Antibody substitutions against a 4Fe-4S dicluster domain-containing protein

An aspartate sitting among arginines is the most distinctive feature of this site, since a binder must offer it polar partners while meeting positive charge on nearly every side. The target is the 4Fe-4S dicluster domain-containing protein from Hydrogenophaga, or possibly one domain of it. Proteins of this family hold iron-sulfur clusters through cysteines. The binder is an antibody Fv, with residues numbered sequentially along each chain; H: marks its heavy chain and L: its light chain. All structures and effects below were computed with a structure prediction model, and no experiment has confirmed them.

Target sequence: MASPESRKALPVIDPARCTGCGWCVGVCPPRVLSLHAVPDWQKKSHLDDAAGCTGCARCAVRCPFDAIAMRRIPDPPPGC

Starting antibody: VH: QVQLQQSDAELVKPGASVKISCKASGYTFTNNNMHWAKQKPEQGLEWIGYIRPGNGNTKYNEKFKGKATLTADKSSSTAYMQLNSLTSEDSAVYFCKRSLYGHWGQGTTLTVSS VL: DIQMTQSPASLSVSVGETVTITCRASENIYYNLAWYQQKQGKSPQLLVYAADNLEDGVPSRFSGSGSGTQYSLKINSLQSEDFGSYYCQHHDFYLSTFGGGTRLEIK

Computed backbone of the complex, before any changes:
């Protein structure tokens, strides 16, 4: 079953709001975020390694364009 | 050091319009959203909306659509909020703030008095 | 729209007591909640973000907790500088809503 760490909040990036500025990449201590190319010569932030994320929320708090929200993944219900 | 300097207190008559300014310094103005909030005495805080200064895109709380208009002047690093058709219900302290969790301006008191 | 109900509206306590302030959301907000302190005549100051992360420089006697629709700010060993107003704020990508506030007064 999931460990206590499986309940940590993970960053979810809204691609419509993300500008590709890279601030979140620079503030992420475990370095689990990077910029990924998308169409029209844009880059968007992406969570590369969810297991490596500590849930510290620095990326969300420091996003200048409010493009990142923390989401917690609850344990599955017992009957799943 | 990040500083958001808001314009001085305003005393205006009902039905008028007012434009409150928020001059940013200590960071690149176009690199952050600028949010606005309203605080009436004893009634707490209400979010008004934000503007993305680099392209002028805005999002408003539905309650303030038609009441508030957010603009930005990149050349002066200044955000503006215009309030139209003022009534006594618009009397409040108004704050600008850098991004969702960022620095707050000092507040601008608006008094609408007949 | 998400409604935030904050309680209590006011609280009169003594220095050294432990205080808990609660915000209830009308639907699951998935830890997207911040707590602010506001001294009279000043702008709000961030205390806690993402429900339970303490902002740098905030004393460790402050803590946030909660999940789903219910979140709390706890102040252990209240100090004289802690009196003032407290607000929760829910923020989704497209919406931001504040709680009604809690005025914390010295007894």
């Amino acid at each position: 079953m999931a460990s206590p760490e499986s309940r940590k909040a993970l960053p979810v990036i809204d691609p419509a709001r993300c500008t590709g500025c890279g601030w979140c990449v620079g503030v992420c201590p475990p370095r689990v975020l990077s910029l990924h190319a998308v169409p029209d010569w844009q880059k968007k932030s992406h969570l590369d390694d969810a297991a490596g994320c500590t849930g510290c929320a620095r990326c969300a708090v420091r996003c200048p364009f409010d493009a990142i929200a923390m989401r917690r993944i609850p344990d599955p219900p017992p009957g799943c | 050091q990040v500083q958001l300097q808001q314009s001085d207190a305003e005393l205006v008559k009902p039905g008028a319009s007012v434009k409150i300014s928020c001059k940013a310094s200590g960071y690149t103005f176009t690199n952050n959203n600028m949010h606005w909030a309203k605080q009436k005495p004893e009634q707490g805080l209400e979010w008004i909306g934000y503007i993305r200064p680099g392209n002028g895109n805005t999002k408003y709380n539905e309650k303030f659509k038609g009441k508030a208009t957010l603009t930005a002047d990149k050349s002066s690093s200044t955000a503006y909020m215009q309030l139209n058709s003022l009534t006594s219900e618009d009397s409040a302290v108004y704050f600008c703030k850098r991004s969702l969790y960022g620095h707050w301006g000092q507040g601008t008191t608006l008094t609408v008095s007949s | 729209d998400i409604q935030m109900t904050q309680s209590p509206a006011s609280l009169s306590v003594s220095v050294g007591e432990t205080v808990t302030i609660t915000c209830r959301a009308s639907e699951n907000i998935y830890y997207n909640l911040a707590w602010y302190q506001q001294k009279q005549g000043k702008s709000p100051q961030l205390l806690v973000y993402a429900a339970d992360n303490l902002e740098d420089g905030v004393p460790s006697r402050f803590s946030g907790s909660g999940s789903g629709t219910q979140y709390s700010l706890k102040i252990n060993s209240l100090q004289s500088e802690d009196f003032g107003s407290y607000y929760c704020q829910h923020h989704d990508f497209y919406l931001s809503t504040f709680g009604g506030g809690t005025r914390l007064e010295i007894k």

The aspartate is target Asp66. In the starting model, H:Asn33 and H:His35 both hydrogen-bonded to it, and H:Asn33 also held target Pro64 and Phe65. On the light chain, L:Glu55 paired with target Arg62 and L:Asp92 with target Arg71, while L:Phe93 lay against target Ala67, Ile68 and Ala69. Each trial was compared with the parent, meaning the best design up to that point.

Trial 1. Leucine was put in place of L:Ala50, in CDR-L2. The substitution was predicted to diminish binding, and the parent stayed as it was. Alanine had made only slight contact with target Ala57, and the leucine could not be placed with confidence. The added bulk may have found no room here, though the contacts are too sparse to show it.

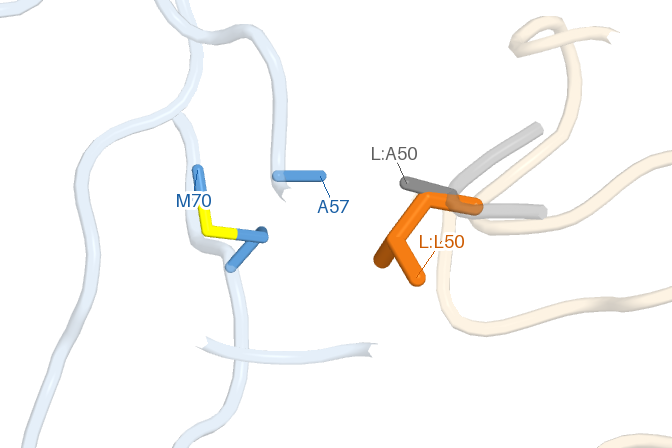
Close-up of leucine in place of L:Ala50, near target Ala57 and Met70, with the old side chain gray, the new one orange and the target blue. Throughout, dashed lines are the polar contacts of just the one model drawn; only those that persist from model to model count as bonds in the text.

Trial 2. Tryptophan was put in place of H:Asn32, in CDR-H1. This was predicted to boost binding, and the new design became the parent. Asparagine had rested on target Pro64; tryptophan kept that contact and added target Trp23. H:Ser99 lost its hydrogen bond to the backbone of Pro64. A broad aromatic side chain probably suits this greasy patch better than a small polar one.

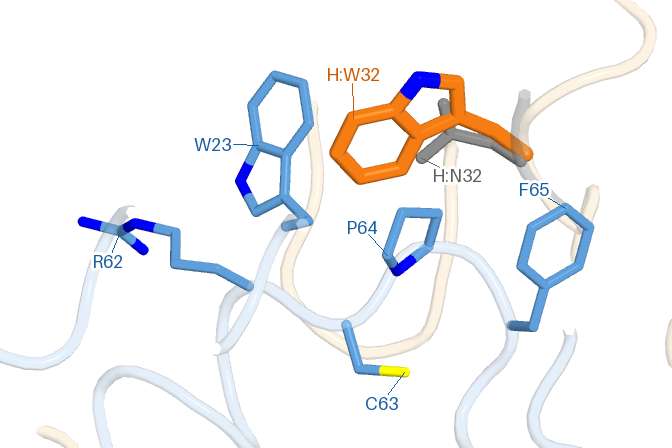
Close-up of tryptophan in place of H:Asn32, with target Trp23, Arg62, Cys63, Pro64 and Phe65.

Trial 3. Two substitutions were made together: aspartate in place of H:Arg52, in CDR-H2, and glutamate in place of L:Tyr94, in CDR-L3. The pair was predicted to be damaging, and the parent was kept. H:Arg52 had hydrogen-bonded to the backbone of target Arg17 and lain against Phe65, while L:Tyr94 had contacted Arg17 by a hydrogen bond and by packing. Neither new residue settled into a reliable position, so the loss cannot be assigned to one or the other.

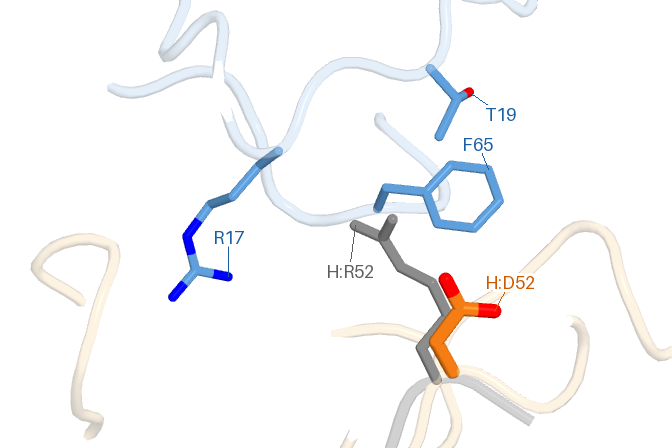
Close-up of aspartate in place of H:Arg52, with target Arg17, Thr19 and Phe65.

Trial 4. Glutamate was put in place of L:Asn32, in CDR-L1. It was predicted to be tolerated, with binding essentially level, and the parent did not change. Asparagine's hydrogen bond to the backbone of target Met70 gave way to packing on Ala69 and a salt bridge with Arg71. Yet L:Asp92 lost its own salt bridge with Arg71, and L:Asp52 lost one with target Arg7. The new charge pairing was probably offset by those losses.

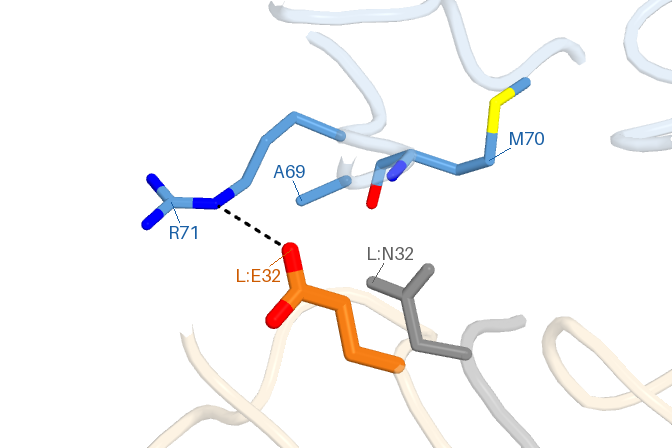
Close-up of glutamate in place of L:Asn32, with target Ala69, Met70 and Arg71.

Trial 5. Aspartate was put in place of L:Tyr30, in CDR-L1. The substitution was predicted to be advantageous and was carried forward into the parent. Tyrosine had packed on target Arg72. Aspartate touched both Arg71 and Arg72, and its side chain hydrogen-bonded to the backbone of Arg72. A negative charge beside two arginines is the likely reason for the gain.

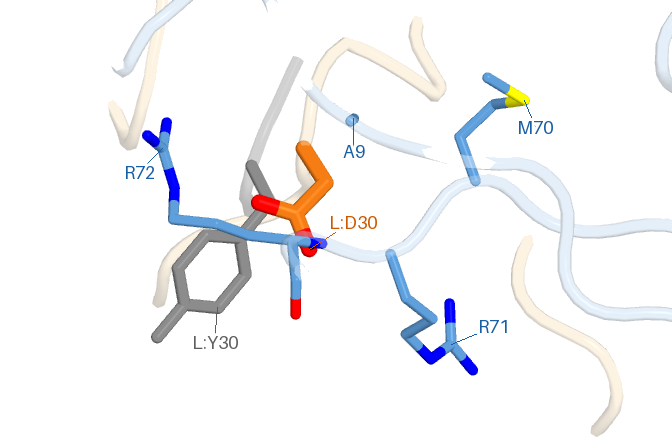
Close-up of aspartate in place of L:Tyr30, with target Ala9, Met70, Arg71 and Arg72.

Trial 6. Tyrosine was put in place of H:Trp32, the CDR-H1 residue introduced in trial 2. Predicted binding was practically unchanged, and the parent kept its tryptophan. Tyrosine still lay against target Pro64 but no longer reached Trp23. Aromatic character at this position may therefore matter more than the extra contact with Trp23.

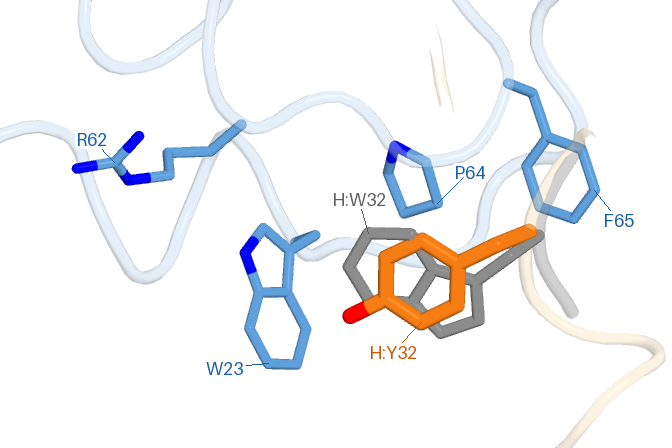
Close-up of tyrosine in place of H:Trp32, with target Trp23, Arg62, Pro64 and Phe65.

Trial 7. Serine was put in place of H:Asn33, in CDR-H1. It was predicted to be severely damaging, and the parent was retained. Asparagine had joined backbone to backbone with target Pro64, hydrogen-bonded to the backbone of Phe65 and to Asp66, and packed on Phe65. Serine had no dependable placement, so none of these contacts could be counted on. Its shorter side chain probably could not replace the reach of asparagine.

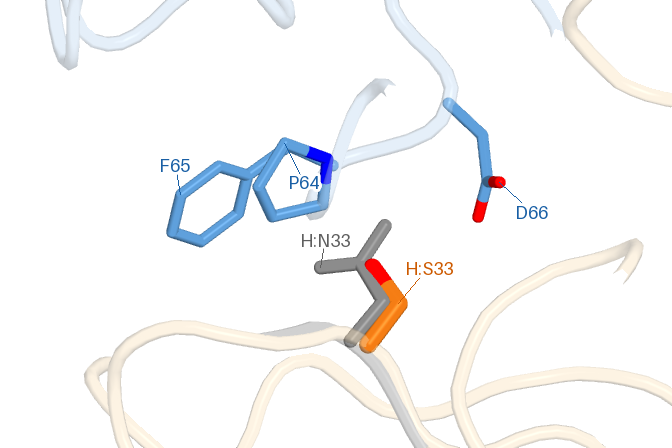
Close-up of serine in place of H:Asn33, with target Pro64, Phe65 and Asp66.

Trial 8. Valine was put in place of L:Tyr49, a framework residue beside CDR-L2. This was predicted to diminish binding, and the parent stood. Tyrosine had packed on target Arg58 and Val61; valine kept Val61 and touched Ala57, but lost Arg58. New contacts from H:Tyr101 to target Ala60 and from L:Asn53 to the backbone of Gly55 did not make up the difference. The smaller, non-aromatic side chain probably covered the arginine less well.

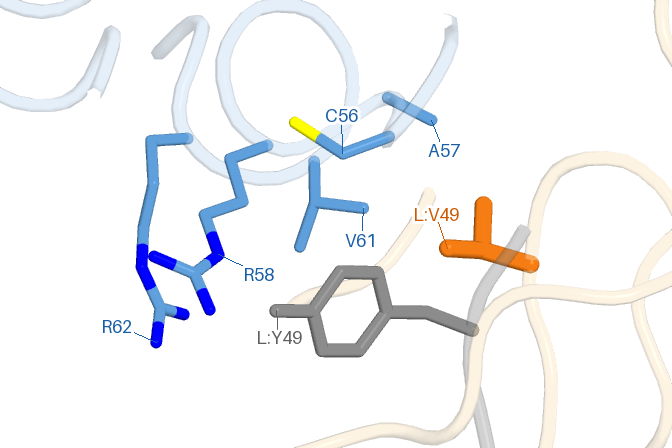
Close-up of valine in place of L:Tyr49, with target Cys56, Ala57, Arg58, Val61 and Arg62.

Trial 9. Glycine was put in place of H:Asn33, the CDR-H1 position already seen in trial 7. It was predicted to be damaging, and the parent remained. The backbone link to target Pro64 survived, but every side-chain contact with Phe65 and Asp66 disappeared, and H:Tyr50 lost its hydrogen bond to Arg17. The missing polar side chain is the probable cause. Why serine was predicted to do even worse than glycine is not clear from the contacts.

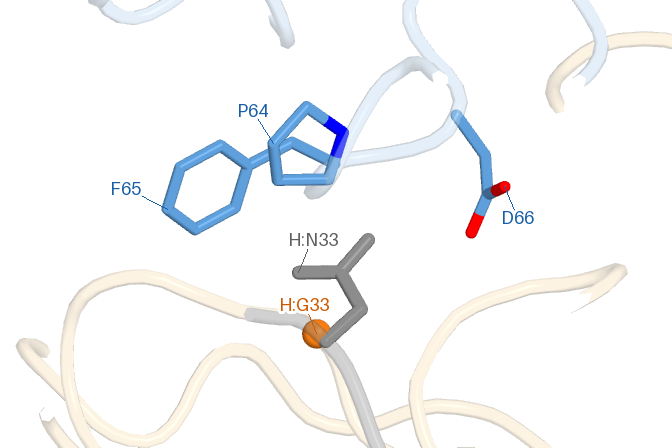
Close-up of glycine in place of H:Asn33, with target Pro64, Phe65 and Asp66.

Trial 10. Aspartate was put in place of L:Tyr94, in CDR-L3. The substitution was predicted to boost binding, and it entered the parent. Tyrosine had by then only a marginal contact with target Arg17, whereas aspartate formed a salt bridge with it. Opposite charge is the simplest explanation.

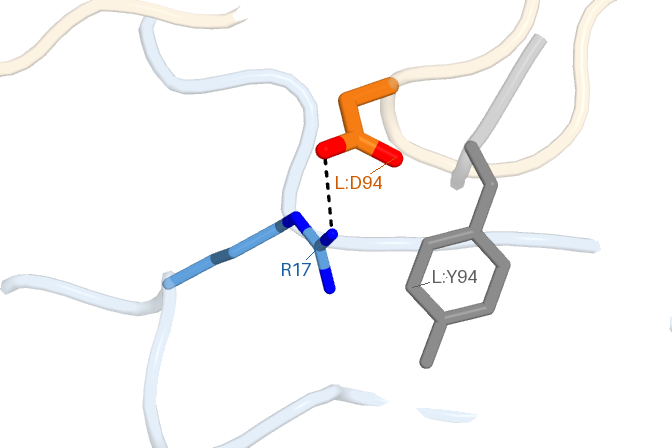
Close-up of aspartate in place of L:Tyr94, with target Arg17 and the old binder laid onto the new pose.

Trial 11. Tyrosine was again put in place of H:Trp32, this time in a parent carrying L:Asp94. Once more it was predicted to be tolerated, with no real change, and tryptophan stayed in the parent. As in trial 6, the contact with target Trp23 was lost and the one with Pro64 remained. Either large aromatic side chain seems to serve here.

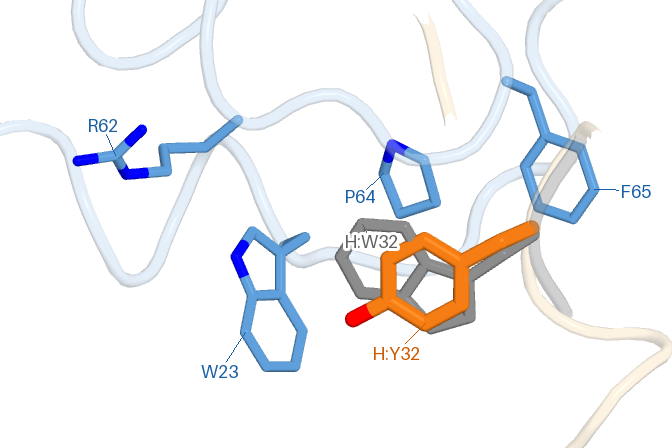
Close-up of tyrosine in place of H:Trp32, with target Trp23, Arg62, Pro64 and Phe65.

Trial 12. Two substitutions were combined: threonine in place of L:Asp56, in CDR-L2, and tyrosine in place of L:Asp92, in CDR-L3. Together they were predicted to diminish binding, and the parent was unchanged. L:Asp56 had lain only loosely near target Arg58 and Arg62, and threonine held no lasting contact. At position 92, a salt bridge with Arg71 became a hydrogen bond, with added packing on Ala69. Removing two negative charges near arginines may explain the loss, but the shares of the two changes are unknown.

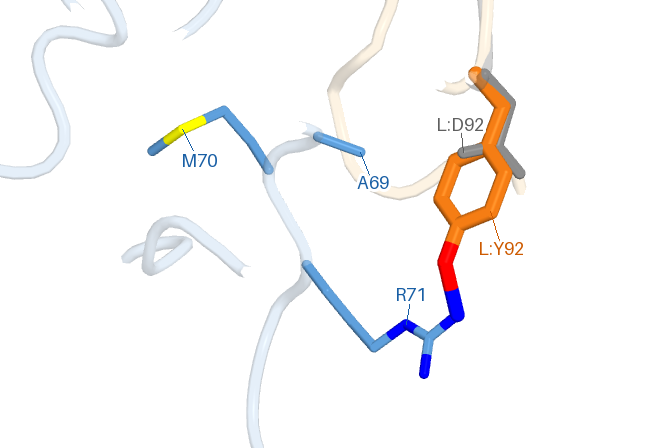
Close-up of tyrosine in place of L:Asp92, with target Ala69, Met70 and Arg71.

Trial 13. Glutamine was put in place of L:Asn32, in CDR-L1. Predicted binding held steady, and the parent was left alone. Asparagine had hydrogen-bonded to the backbone of target Met70 and packed on it; glutamine made only faint contact with Ala69, Met70 and Arg71. Meanwhile L:Asp56 gained salt bridges with Arg58 and Arg62, while L:Tyr49 lost its packing on Arg58. These shifts may have balanced out.

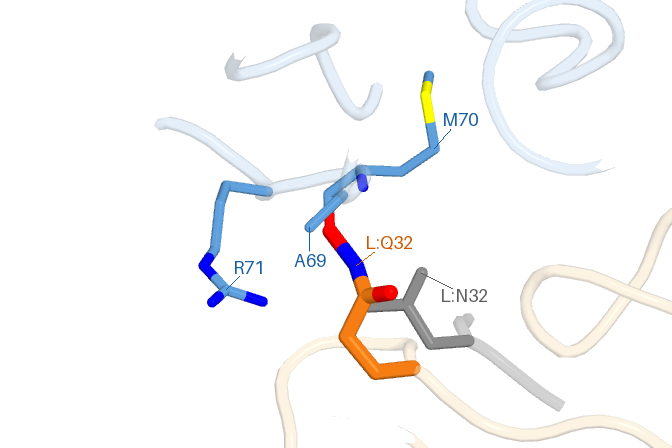
Close-up of glutamine in place of L:Asn32, with target Ala69, Met70 and Arg71.

Trial 14. Tryptophan was put in place of H:Leu100, in CDR-H3. It was predicted to be damaging, and the parent was kept. The residue's backbone hydrogen bond to target Asp66 persisted, and the large ring also packed on Asp66. L:Asp52 gained a salt bridge with Arg7, but H:Ser99 lost its contact with Pro64. The bulk of tryptophan may have disturbed its neighbor.

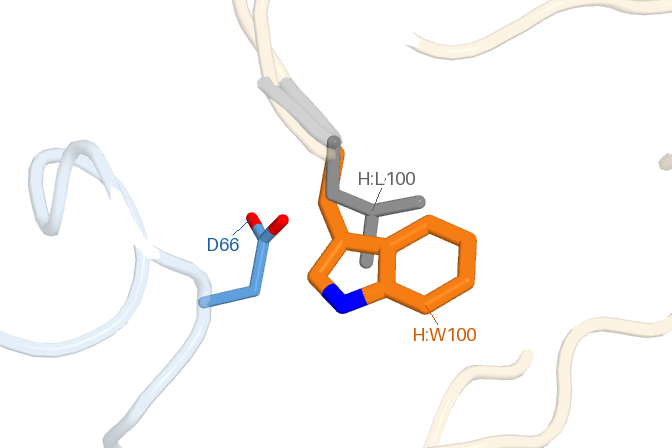
Close-up of tryptophan in place of H:Leu100, with target Asp66.

Trial 15. Two tyrosines were introduced together, one in place of H:Arg52, in CDR-H2, and one in place of H:Ser99, in CDR-H3. The pair was predicted to diminish binding greatly, and the parent did not change. H:Tyr52 kept the packing on target Phe65 but lost the hydrogen bond to the backbone of Arg17. H:Tyr99 touched Arg62 as well as Pro64, and L:Tyr49 came away from Arg58. These contacts do not explain so large a drop, nor show which tyrosine was responsible.

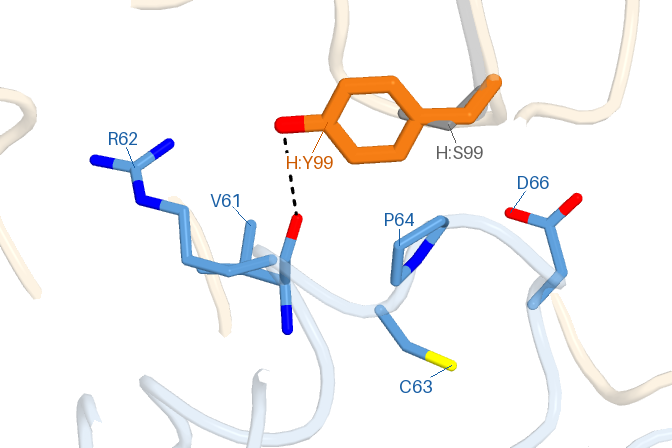
Close-up of tyrosine in place of H:Ser99, with target Val61, Arg62, Cys63, Pro64 and Asp66.

Trial 16. Serine was put in place of L:Phe93, in CDR-L3. The substitution was predicted to diminish binding, and the parent kept phenylalanine. That ring had packed on target Asp14, Arg17, Ala67, Ile68 and Ala69. With serine, only a backbone hydrogen bond to Arg17 remained. A small polar side chain probably cannot cover this largely nonpolar strip.

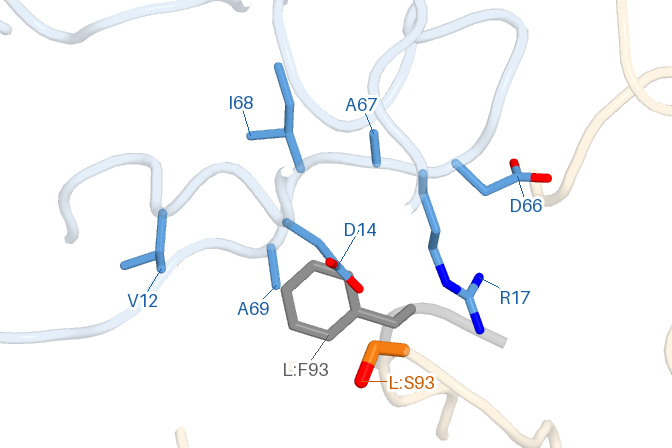
Close-up of serine in place of L:Phe93, with target Val12, Asp14, Arg17, Asp66, Ala67, Ile68 and Ala69.

Trial 17. Proline was put in place of H:Ser99, in CDR-H3. It was predicted to be damaging, and serine stayed in the parent. Proline kept the contact with target Pro64 and added Asp66. Around it, H:Leu100 packed on Val61 but lost its backbone hydrogen bond to Asp66, and H:Tyr101 packed on Arg62. With contacts both gained and lost, the list does not account for the result.

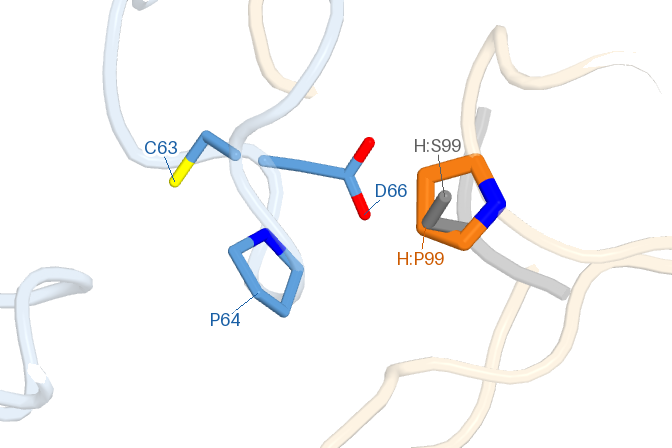
Close-up of proline in place of H:Ser99, with target Cys63, Pro64 and Asp66.

Trial 18. Two neighboring CDR-H3 residues were changed together: glycine in place of H:Leu100 and phenylalanine in place of H:Tyr101. The pair was predicted to be advantageous and became part of the parent. H:Gly100 exchanged leucine's backbone hydrogen bond to target Asp66 for one to Arg62. H:Phe101 kept the packing on Val61 and added its own backbone hydrogen bond to Arg62. H:Ser99 regained its hydrogen bond to the backbone of Pro64. Less bulk at position 100 may have helped the loop settle, but the two changes were not separated.

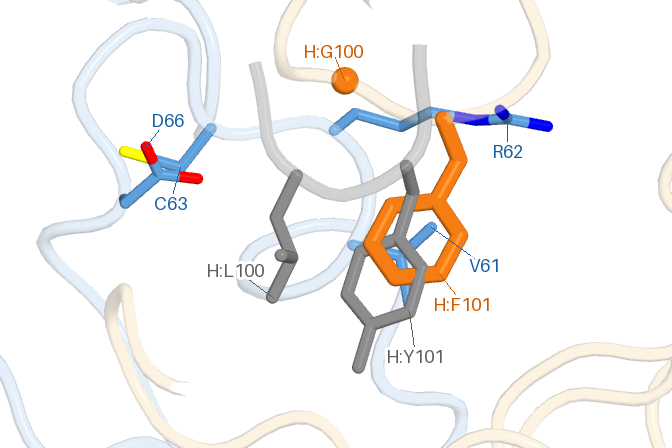
Close-up of glycine in place of H:Leu100 and phenylalanine in place of H:Tyr101, with target Val61, Arg62, Cys63 and Asp66.

The parent after trial 18 was the best design overall, and it was predicted to bind far better than the starting antibody. It carries H:Trp32, H:Gly100, H:Phe101, L:Asp30 and L:Asp94.

Best design: VH: QVQLQQSDAELVKPGASVKISCKASGYTFTNWNMHWAKQKPEQGLEWIGYIRPGNGNTKYNEKFKGKATLTADKSSSTAYMQLNSLTSEDSAVYFCKRSGFGHWGQGTTLTVSS VL: DIQMTQSPASLSVSVGETVTITCRASENIDYNLAWYQQKQGKSPQLLVYAADNLEDGVPSRFSGSGSGTQYSLKINSLQSEDFGSYYCQHHDFDLSTFGGGTRLEIK

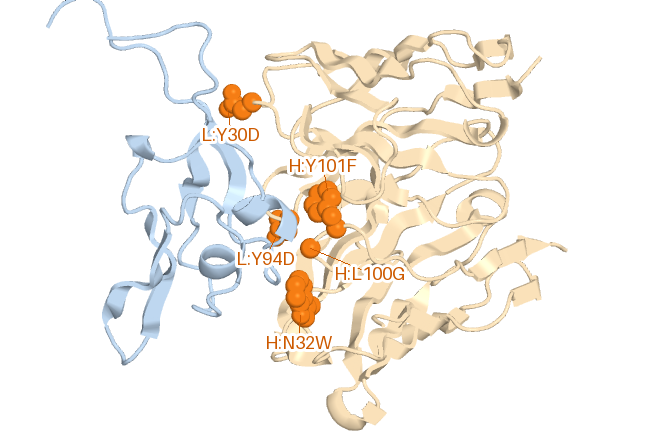
The whole final complex, with the target pale blue, the binder pale orange and the side chains that differ from the start shown as orange spheres.

What this target wants from a binder, so far as the predictions favor anything, is negative charge on the light chain, aromatic cover over its nonpolar patches, and a compact heavy-chain loop near Pro64.

Aspartate is favored at L:30, beside Arg71 and Arg72, and at L:94, facing Arg17. Glutamate at L:94 was tried only alongside a change at H:52, so it remains unjudged. Keeping aspartate at L:92, opposite Arg71, also looks wise, although its replacement was tested only together with one at L:56.

A large aromatic residue is favored at H:32, where tryptophan and tyrosine were predicted to be equivalent. Phenylalanine at L:93 and tyrosine at L:49 should stay, since smaller side chains there were predicted to cost binding. Asparagine at H:33 is the clearest requirement near Asp66: both serine and glycine were predicted to be damaging.

Bulk is best avoided at L:50 and H:100. Glycine at H:100 is supported only in company with phenylalanine at H:101. Serine is the safest choice at H:99, because proline was predicted to do worse; tyrosine there was seen only within a damaging pair. Arginine at H:52 should likewise be kept, with the reservation that both replacements came in pairs. L:32 is more forgiving, accepting asparagine, glutamine or glutamate.

One question is open: H:Lys59 lies close to target Arg17, a meeting of like charges that no trial examined.